The target was a bacterial protein containing a Phage-Barnase-EndoU-ColicinE5/D-RelE like nuclease 3 domain: MVTDILPENILFEVEDVFGKKVRTTKSYWQKIKTDKHRELKFEFQDVIRTLQNPDEVNLSVRDKYIRLFFKNFERETLIVLVKYLNDHGFVVTVYQTTKAKRKGEKLWPK

The starting design was a minibinder of 66 residues in three helices: QTELEEYYENSILYMPVDIAAAKSKKEARGYYNEAKREVKDSPEFLRKAESKFKFMMIRQFGSYDQ

Here is the predicted structure of the unmutated complex.
């Protein structure tokens, strides 16, 4: 959301493993955290770790500008979905699963 | 976690990714319907799929209904 990228609303902006800036906003992170049908046990710092040190990154089979970052934690895999525009990425959503079947072209590790 | 639960989890895993790529609510609902068919016998996973669908539809299109 364009209105969510004002400086005072940015929660984080970090460089991912591809050298691209990826961001999310405070308001958007709250929406992700307050999804009452999903208990997300991870904090935004876990999202940053996943962007910077993923176990795997795959390309969406439907859109070349969408990448999935996977990181295995003790009990679950965290999946961070990023959409890129002009070498900048935005976190679209974050979710967790006990077993993630990989799909799409593997972009990382190379 | 059972093999069946793992199958259901994986059956709805990519629905948010596909919805993020969708060009319309109709296309996105098609992806949701595919996921629902795979987990139709599990009220739990039908509810999980619906929750993910609603979140993504609001994110992508501002609403999740028709």
């Amino acid at each position: 959301m364009v209105t969510d990228i004002l400086p005072e609303n940015i929660l984080f902006e970090v460089e991912d493993v591809f050298g691209k800036k990826v961001r999310t906003t405070k308001s958007y992170w709250q929406k992700i955290k307050t999804d009452k049908h999903r208990e997300l046990k991870f904090e935004f710092q876990d999202v940053i770790r996943t962007l910077q040190n993923p176990d795997e990154v795959n390309l969406s089979v439907r859109d070349k500008y969408i990448r999935l970052f996977f990181k295995n934690f003790e009990r679950e895999t965290l999946i961070v979905l990023v959409k890129y525009l002009n070498d900048h990425g935005f976190v679209v959503t974050v979710y967790q699963t006990t077993k993630a079947k990989r799909k799409g072209e593997k972009l990382w590790p190379k | 976690q059972t093999e069946l639960e793992e199958y259901y989890e994986n059956s709805i895993l990519y629905m948010p990714v596909d919805i993020a790529a969708a060009k319309s609510k109709k296309e996105a609902r098609g992806y949701y319907n595919e996921a629902k068919r795979e987990v139709k016998d599990s009220p739990e996973f039908l509810r999980k799929a619906e929750s993910k669908f609603k979140f993504m539809m609001i994110r992508q299109f501002g609403s999740y209904d028709q």

The site centred on target strands bearing Leu68, Ile79, Leu81 and Tyr95, bordered by a helix carrying Tyr28 and Lys31 and by loops rich in basic residues. All structures and effects on binding described here were computed, not measured. Each candidate made changes to the reference, the best binder up to that point.

The first candidate changed Glu6 to Arg and Tyr31 to Trp, residues that had rested against target Lys99 and Arg62, respectively. It was predicted to impair binding severely, and no reliable complex emerged. Arginine may have been repelled by the lysine, or the larger ring may have fitted poorly.

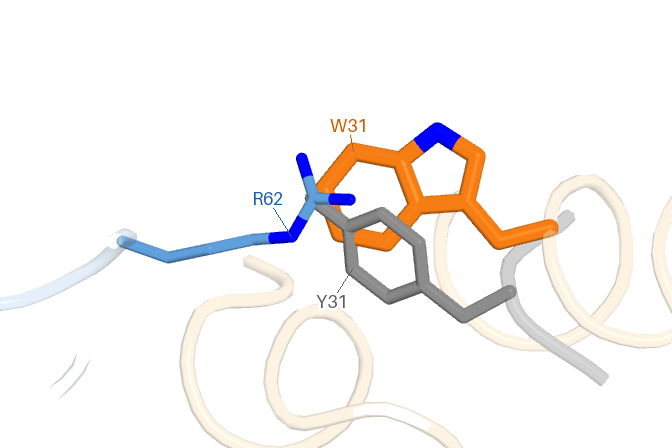
Tyr31 to Trp near target Arg62, overlaid on the reference pose, with the old side chain gray, the new orange and target residues blue. Only one of the repeated predictions is pictured each time, with dashes for its possible hydrogen bonds; a bond that most other predictions lack is treated as absent in the text.

Gln1 to Met replaced a hydrogen-bonding partner of target Thr98, while Glu34 to Arg reversed a charge in helix 2 that made no lasting contact. A large impairment of binding was predicted. The binder's placement became uncertain, perhaps because added positive charge suited this basic site poorly.

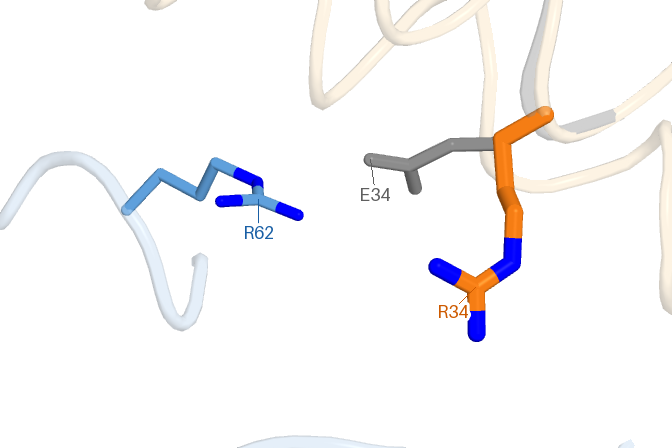
Glu34 to Arg with target Arg62, overlaid on the reference pose.

In helix 3, Lys52 to Tyr was paired with Arg59 to Asn. The lysine had grazed target Tyr95, and the arginine had hydrogen-bonded to target Tyr28. The pair was predicted to improve binding and became the reference. Asn59 lay against Tyr28 and bonded to target Lys31, Tyr52 made only glancing contacts, and the binder's Ala20 backbone gained a bond to target Lys83. Shedding two positive charges plausibly helped.

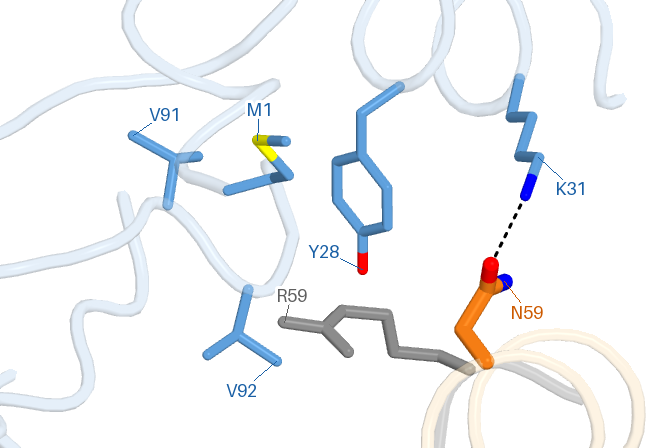
Arg59 to Asn near target Tyr28 and Lys31.

The next candidate combined Asp18 to Tyr, Tyr31 to Glu and Phe55 to Asn. Asp18 had formed a salt bridge with target Arg62, which Tyr31 also touched, and Phe55 had nestled against target Tyr28, Lys31 and Ile32. Predicted binding was greatly impaired, with no dependable pose. Losing an ion pair and aromatic packing together was a likely cause.

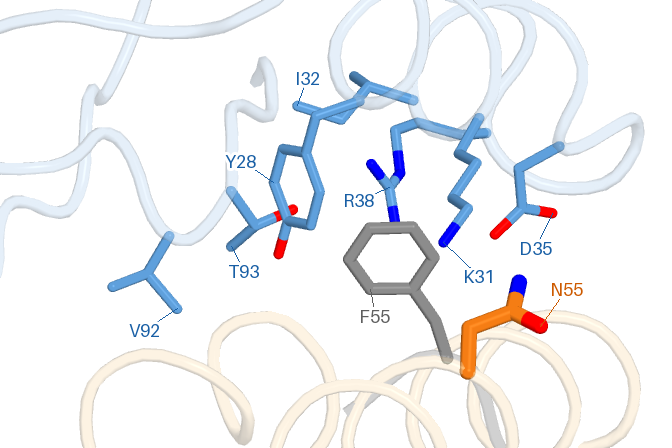
Phe55 to Asn near target Tyr28, Lys31 and Ile32, overlaid on the reference pose.

Tyr14 to Ile and Ser51 to Ile then accompanied Asp18 to Tyr at the salt bridge. Tyr14, in helix 1, had touched target Leu68 and bonded to the backbone of target Lys101 and Lys103; Ser51 had bonded to target Asp35. The changes were predicted to impair binding. The binder shifted, setting Ile14 against target Lys83 and Val92 and Tyr18 against target Leu85 and Phe90, while Ile51 found no steady partner. The lost polar bonds had probably helped fix its orientation.

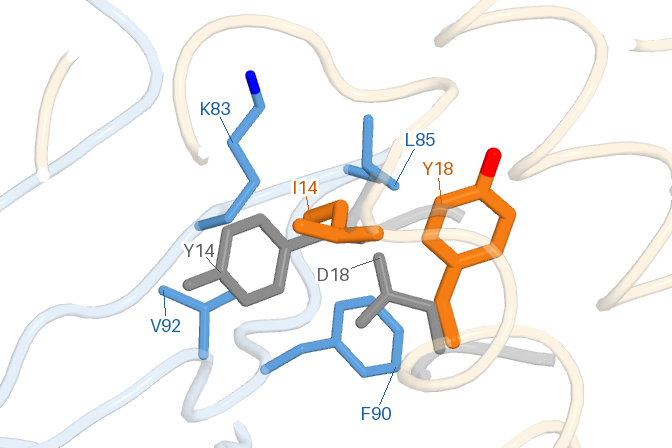
Tyr14 to Ile and Asp18 to Tyr near target Lys83, Leu85, Phe90 and Val92, with the old binder overlaid on the new pose.

Another candidate carried Val17 to Arg, Asp18 to Asn and Asn59 to Phe. Val17 had covered target Leu68 and Leu81, Asp18 had paired with target Arg62, and Asn59 had bonded to target Lys31. Binding was predicted to be badly impaired, and the complex was poorly defined. Placing a charge among leucines while weakening polar contacts could explain this.

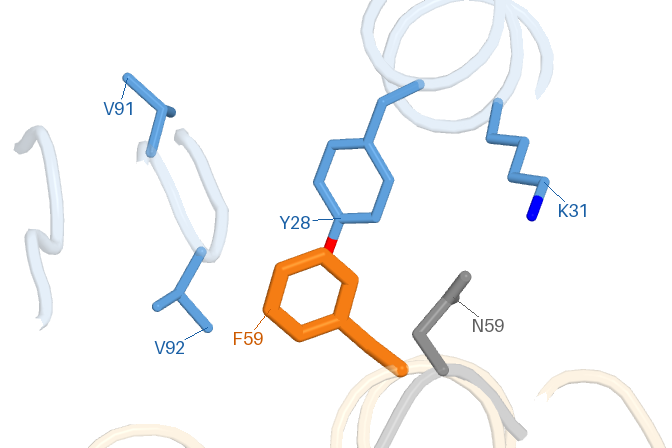
Asn59 to Phe near target Tyr28 and Lys31, overlaid on the reference pose.

Val17 to Trp altered the contact with those leucines alone. It was predicted to impair binding sharply, leaving no convincing pose. Since tryptophan is also hydrophobic, its bulk was the probable obstacle.

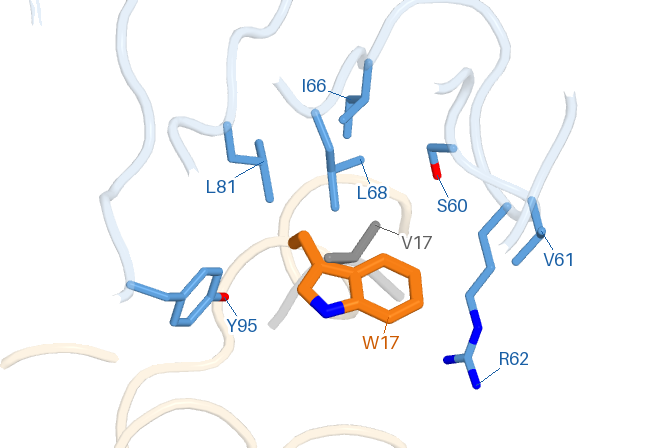
Val17 to Trp near target Ser60, Leu68 and Leu81.

Thr2 to Trp and Arg47 to Gln lay at the margins, where Thr2 had brushed target Lys99 and Arg47 had no stable partner. The prediction was impaired binding. Trp2 made no lasting contact, although Gln47 reached target His37 and Tyr52 settled against target Arg38. These contacts did not explain the decline.

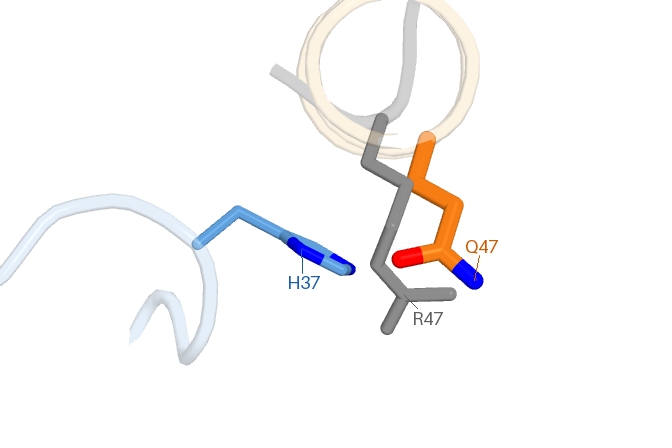
Arg47 to Gln beside target His37.

Ala21 to Leu and Tyr31 to Lys both replaced neighbours of target Arg62, the alanine also touching target Asp63. Together they were predicted to impair binding greatly. No arrangement could be trusted, but crowding by leucine and repulsion between lysine and arginine were both plausible.

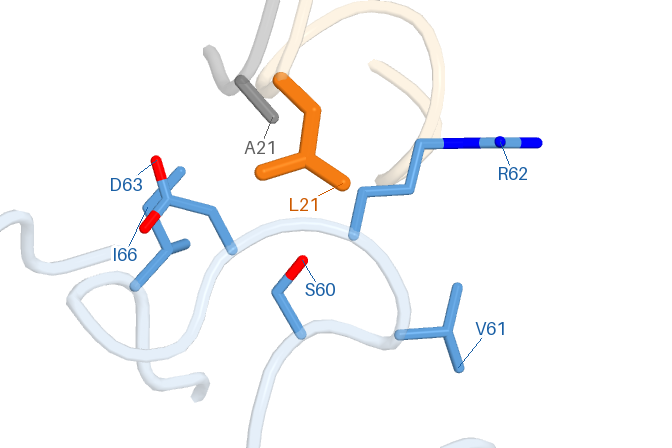
Ala21 to Leu near target Arg62 and Asp63, overlaid on the reference pose.

Leu13 to Val shortened a helix 1 side chain that had contacted target Ile79, Tyr95 and Ala100. This was predicted to improve binding and was carried forward. Val13 gave up packing with Ile79 and Tyr95 but kept its backbone bond to the latter. Binder Glu9, Tyr52 and Met56 gained packing against target Thr97, Tyr95 and Thr93, respectively, suggesting that the smaller residue let the helices seat more closely.

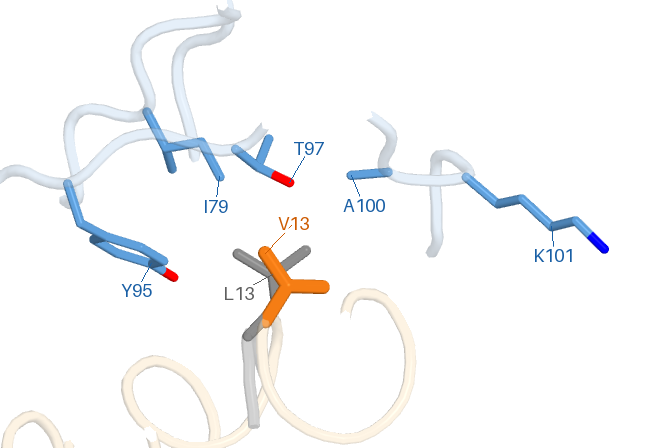
Leu13 to Val among target Ile79, Tyr95 and Ala100.

Glu6 to Tyr and Tyr31 to Asp revisited the contacts with target Lys99 and Arg62. Predicted binding was heavily impaired, and the binder had no settled position. An acid near Arg62 apparently could not offset the loss of the ring there or the added bulk near Lys99.

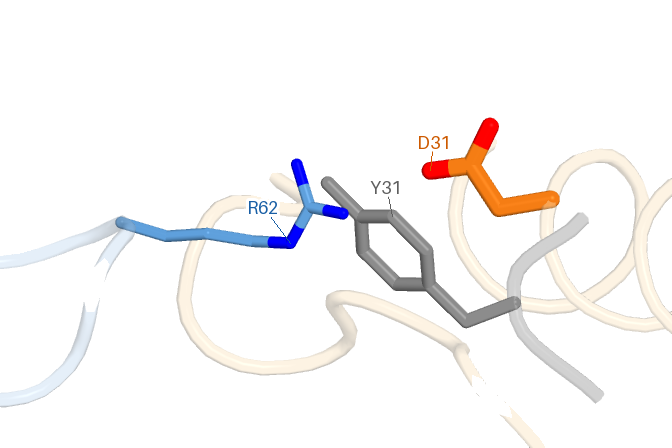
Tyr31 to Asp near target Arg62, overlaid on the reference pose.

Asp18 to Tyr and Asn59 to Glu replaced the partners of target Arg62 and Lys31. The candidate was predicted to impair binding severely and gave no reliable complex. The broken salt bridge was a reasonable suspect, though its effect was not isolated.

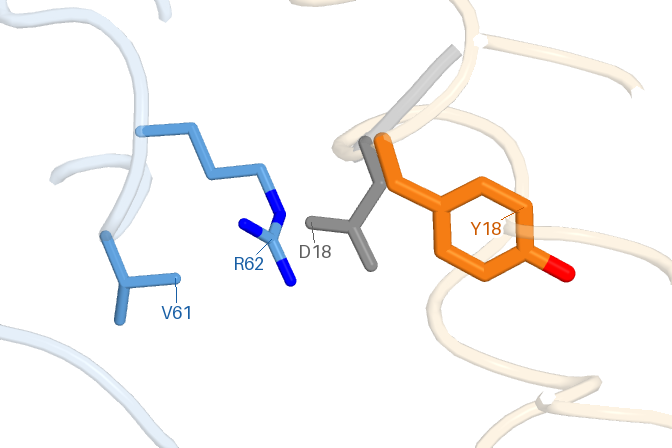
Asp18 to Tyr near target Val61 and Arg62, overlaid on the reference pose.

Glu9 to Ser, Asp41 to Asn and Tyr52 to His came next. Glu9 had bonded to target Thr97, Tyr52 had leaned on target Tyr95, and Asp41, in a loop, had no steady contact. A large impairment was predicted, with the pose unresolved. Reduced packing and the loss of two negative charges may both have contributed.

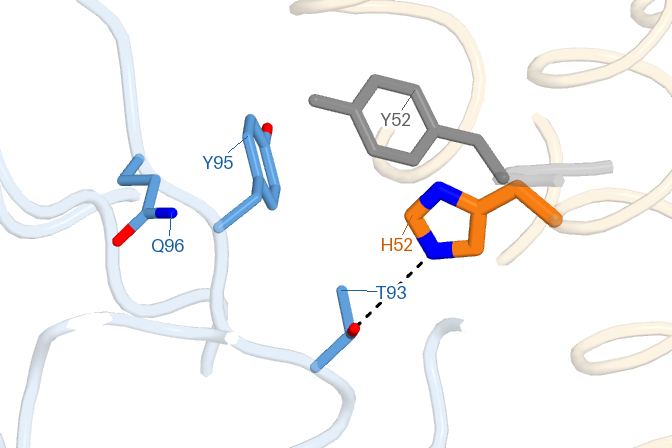
Tyr52 to His near target Thr93, Tyr95 and Gln96.

Tyr31 to Trp, beside target Arg62, returned with Ser51 to Asn, beside target Asp35 and His37. Binding was predicted to be strongly impaired, and no clear placement emerged. Every candidate replacing Tyr31 had fared badly, hinting that tyrosine suited the arginine's flat guanidinium group, although each had included other changes.

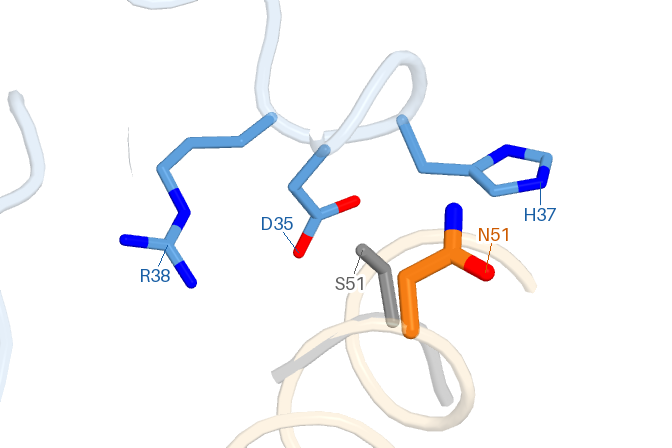
Ser51 to Asn near target Asp35 and His37, overlaid on the reference pose.

Glu9 to Asp removed one methylene from the acid bonded to target Thr97. This was predicted to impair binding greatly. Yet Asp9 kept that bond, and only the contact between binder Val13 and target Ala100 disappeared, which scarcely accounted for so large an effect.

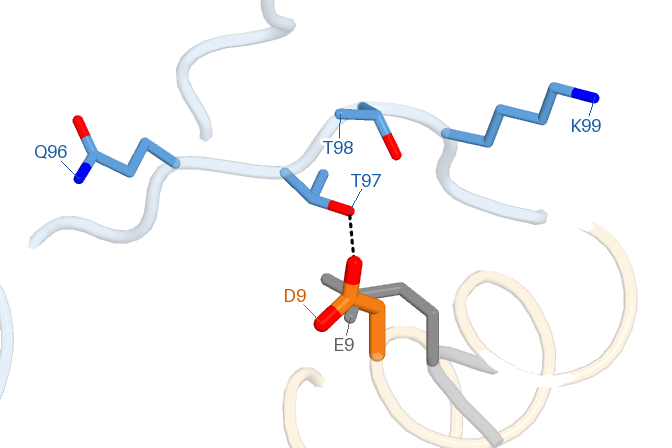
Glu9 to Asp near target Thr97 and Thr98.

Glu9 to Asp was then combined with Pro16 to Gln, at a helix 1 position that had rested on target Tyr95. The combination was predicted to improve binding and became the reference. Asp9 bonded to target Tyr95 and Thr97, and Gln16 to target Thr93. Binder Ile12 now met Tyr95, while Val13 lost its backbone bond and reached target Ile79. Replacing proline thus made the aspartate design favorable, possibly by relaxing the helix so that the shorter acid could sit differently.

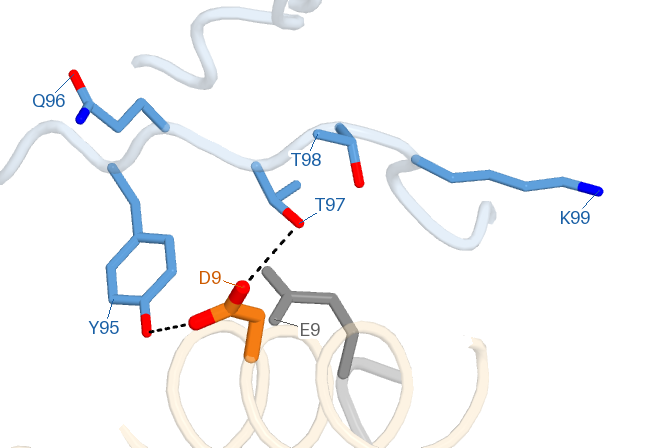
Glu9 to Asp near target Tyr95 and Thr97.

Tyr14 to Gly was paired with Asn59 to Asp. The tyrosine had lain against target Leu68, Lys101 and Lys103, and the asparagine had touched target Tyr28 and bonded to target Lys31. A severe impairment of binding was predicted, and the binder's position could not be established. Glycine offers neither a ring nor a hydroxyl and tends to destabilize helices, making it the likelier cause, though the two effects were not separated.

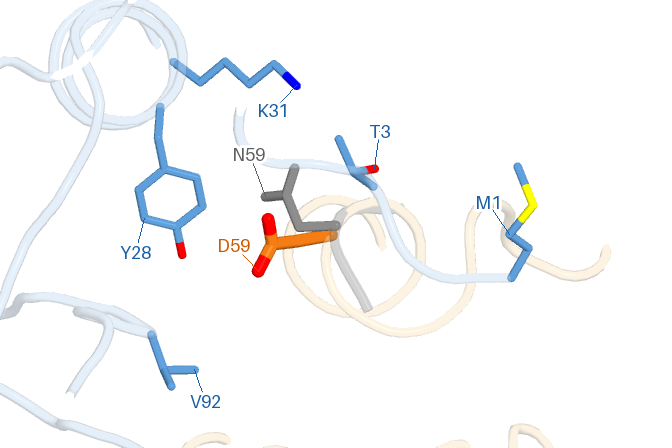
Asn59 to Asp near target Tyr28 and Lys31.

Glu6 to Asn, Gln16 to Ile and Lys48 to Glu followed. Glu6 had contacted target Thr98 and Lys99, Gln16 had bonded to target Thr93, and Lys48 to target Tyr95. Improved binding was predicted, and all three were kept. Asn6 preserved its predecessor's contacts, Ile16 lay on Tyr95, and Glu48 bonded to the backbone of target His37 and Arg38. Binder Asp9 gained a salt bridge to Arg38, and Tyr52 a bond to the backbone of target Val94. Reversing the charge may have drawn this basic loop in, but no single change could be credited.

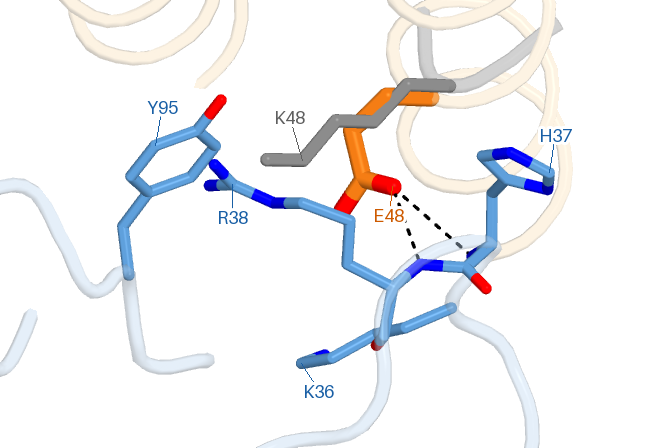
Lys48 to Glu near target His37, Arg38 and Tyr95.

This candidate was the best overall and was predicted to bind far better than the starting design. It carried Glu6 to Asn, Glu9 to Asp, Leu13 to Val, Pro16 to Ile, Lys48 to Glu, Lys52 to Tyr and Arg59 to Asn, giving the sequence: QTELENYYDNSIVYMIVDIAAAKSKKEARGYYNEAKREVKDSPEFLREAESYFKFMMINQFGSYDQ

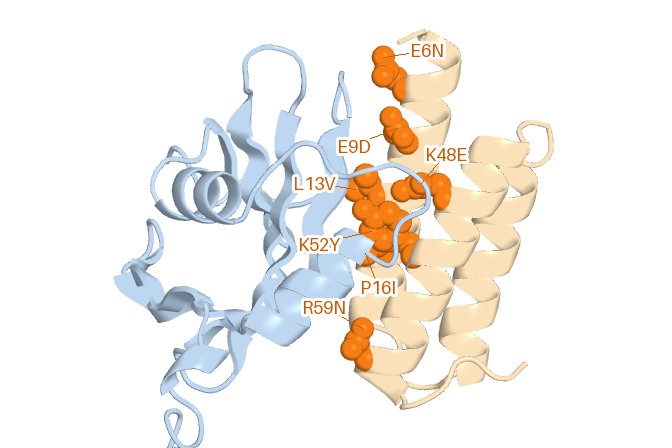
The whole final complex, with the target pale blue, the binder pale orange and side chains that differ from the start as orange spheres.

The predictions favored a binder whose helix 1 laid modest hydrophobic side chains, Val13, Ile16 and Val17, across target Leu68, Ile79 and Tyr95. Polar anchors flanked them: Tyr14 bonded to the target backbone, and Asp18 paired with target Arg62, which Tyr31 also covered. An acid at binder position 9 met target Thr97, though aspartate was favored only with Pro16 replaced. In helix 3, the preferred design set Glu48 against target His37 and Arg38, aromatic Tyr52 and Phe55 against target Tyr95 and Tyr28, and neutral Asn59 beside target Lys31. The predictions argued against bulk at position 17 and, less certainly because those changes came in groups, against adding positive charge or giving up Tyr14, Asp18, Tyr31 or Phe55.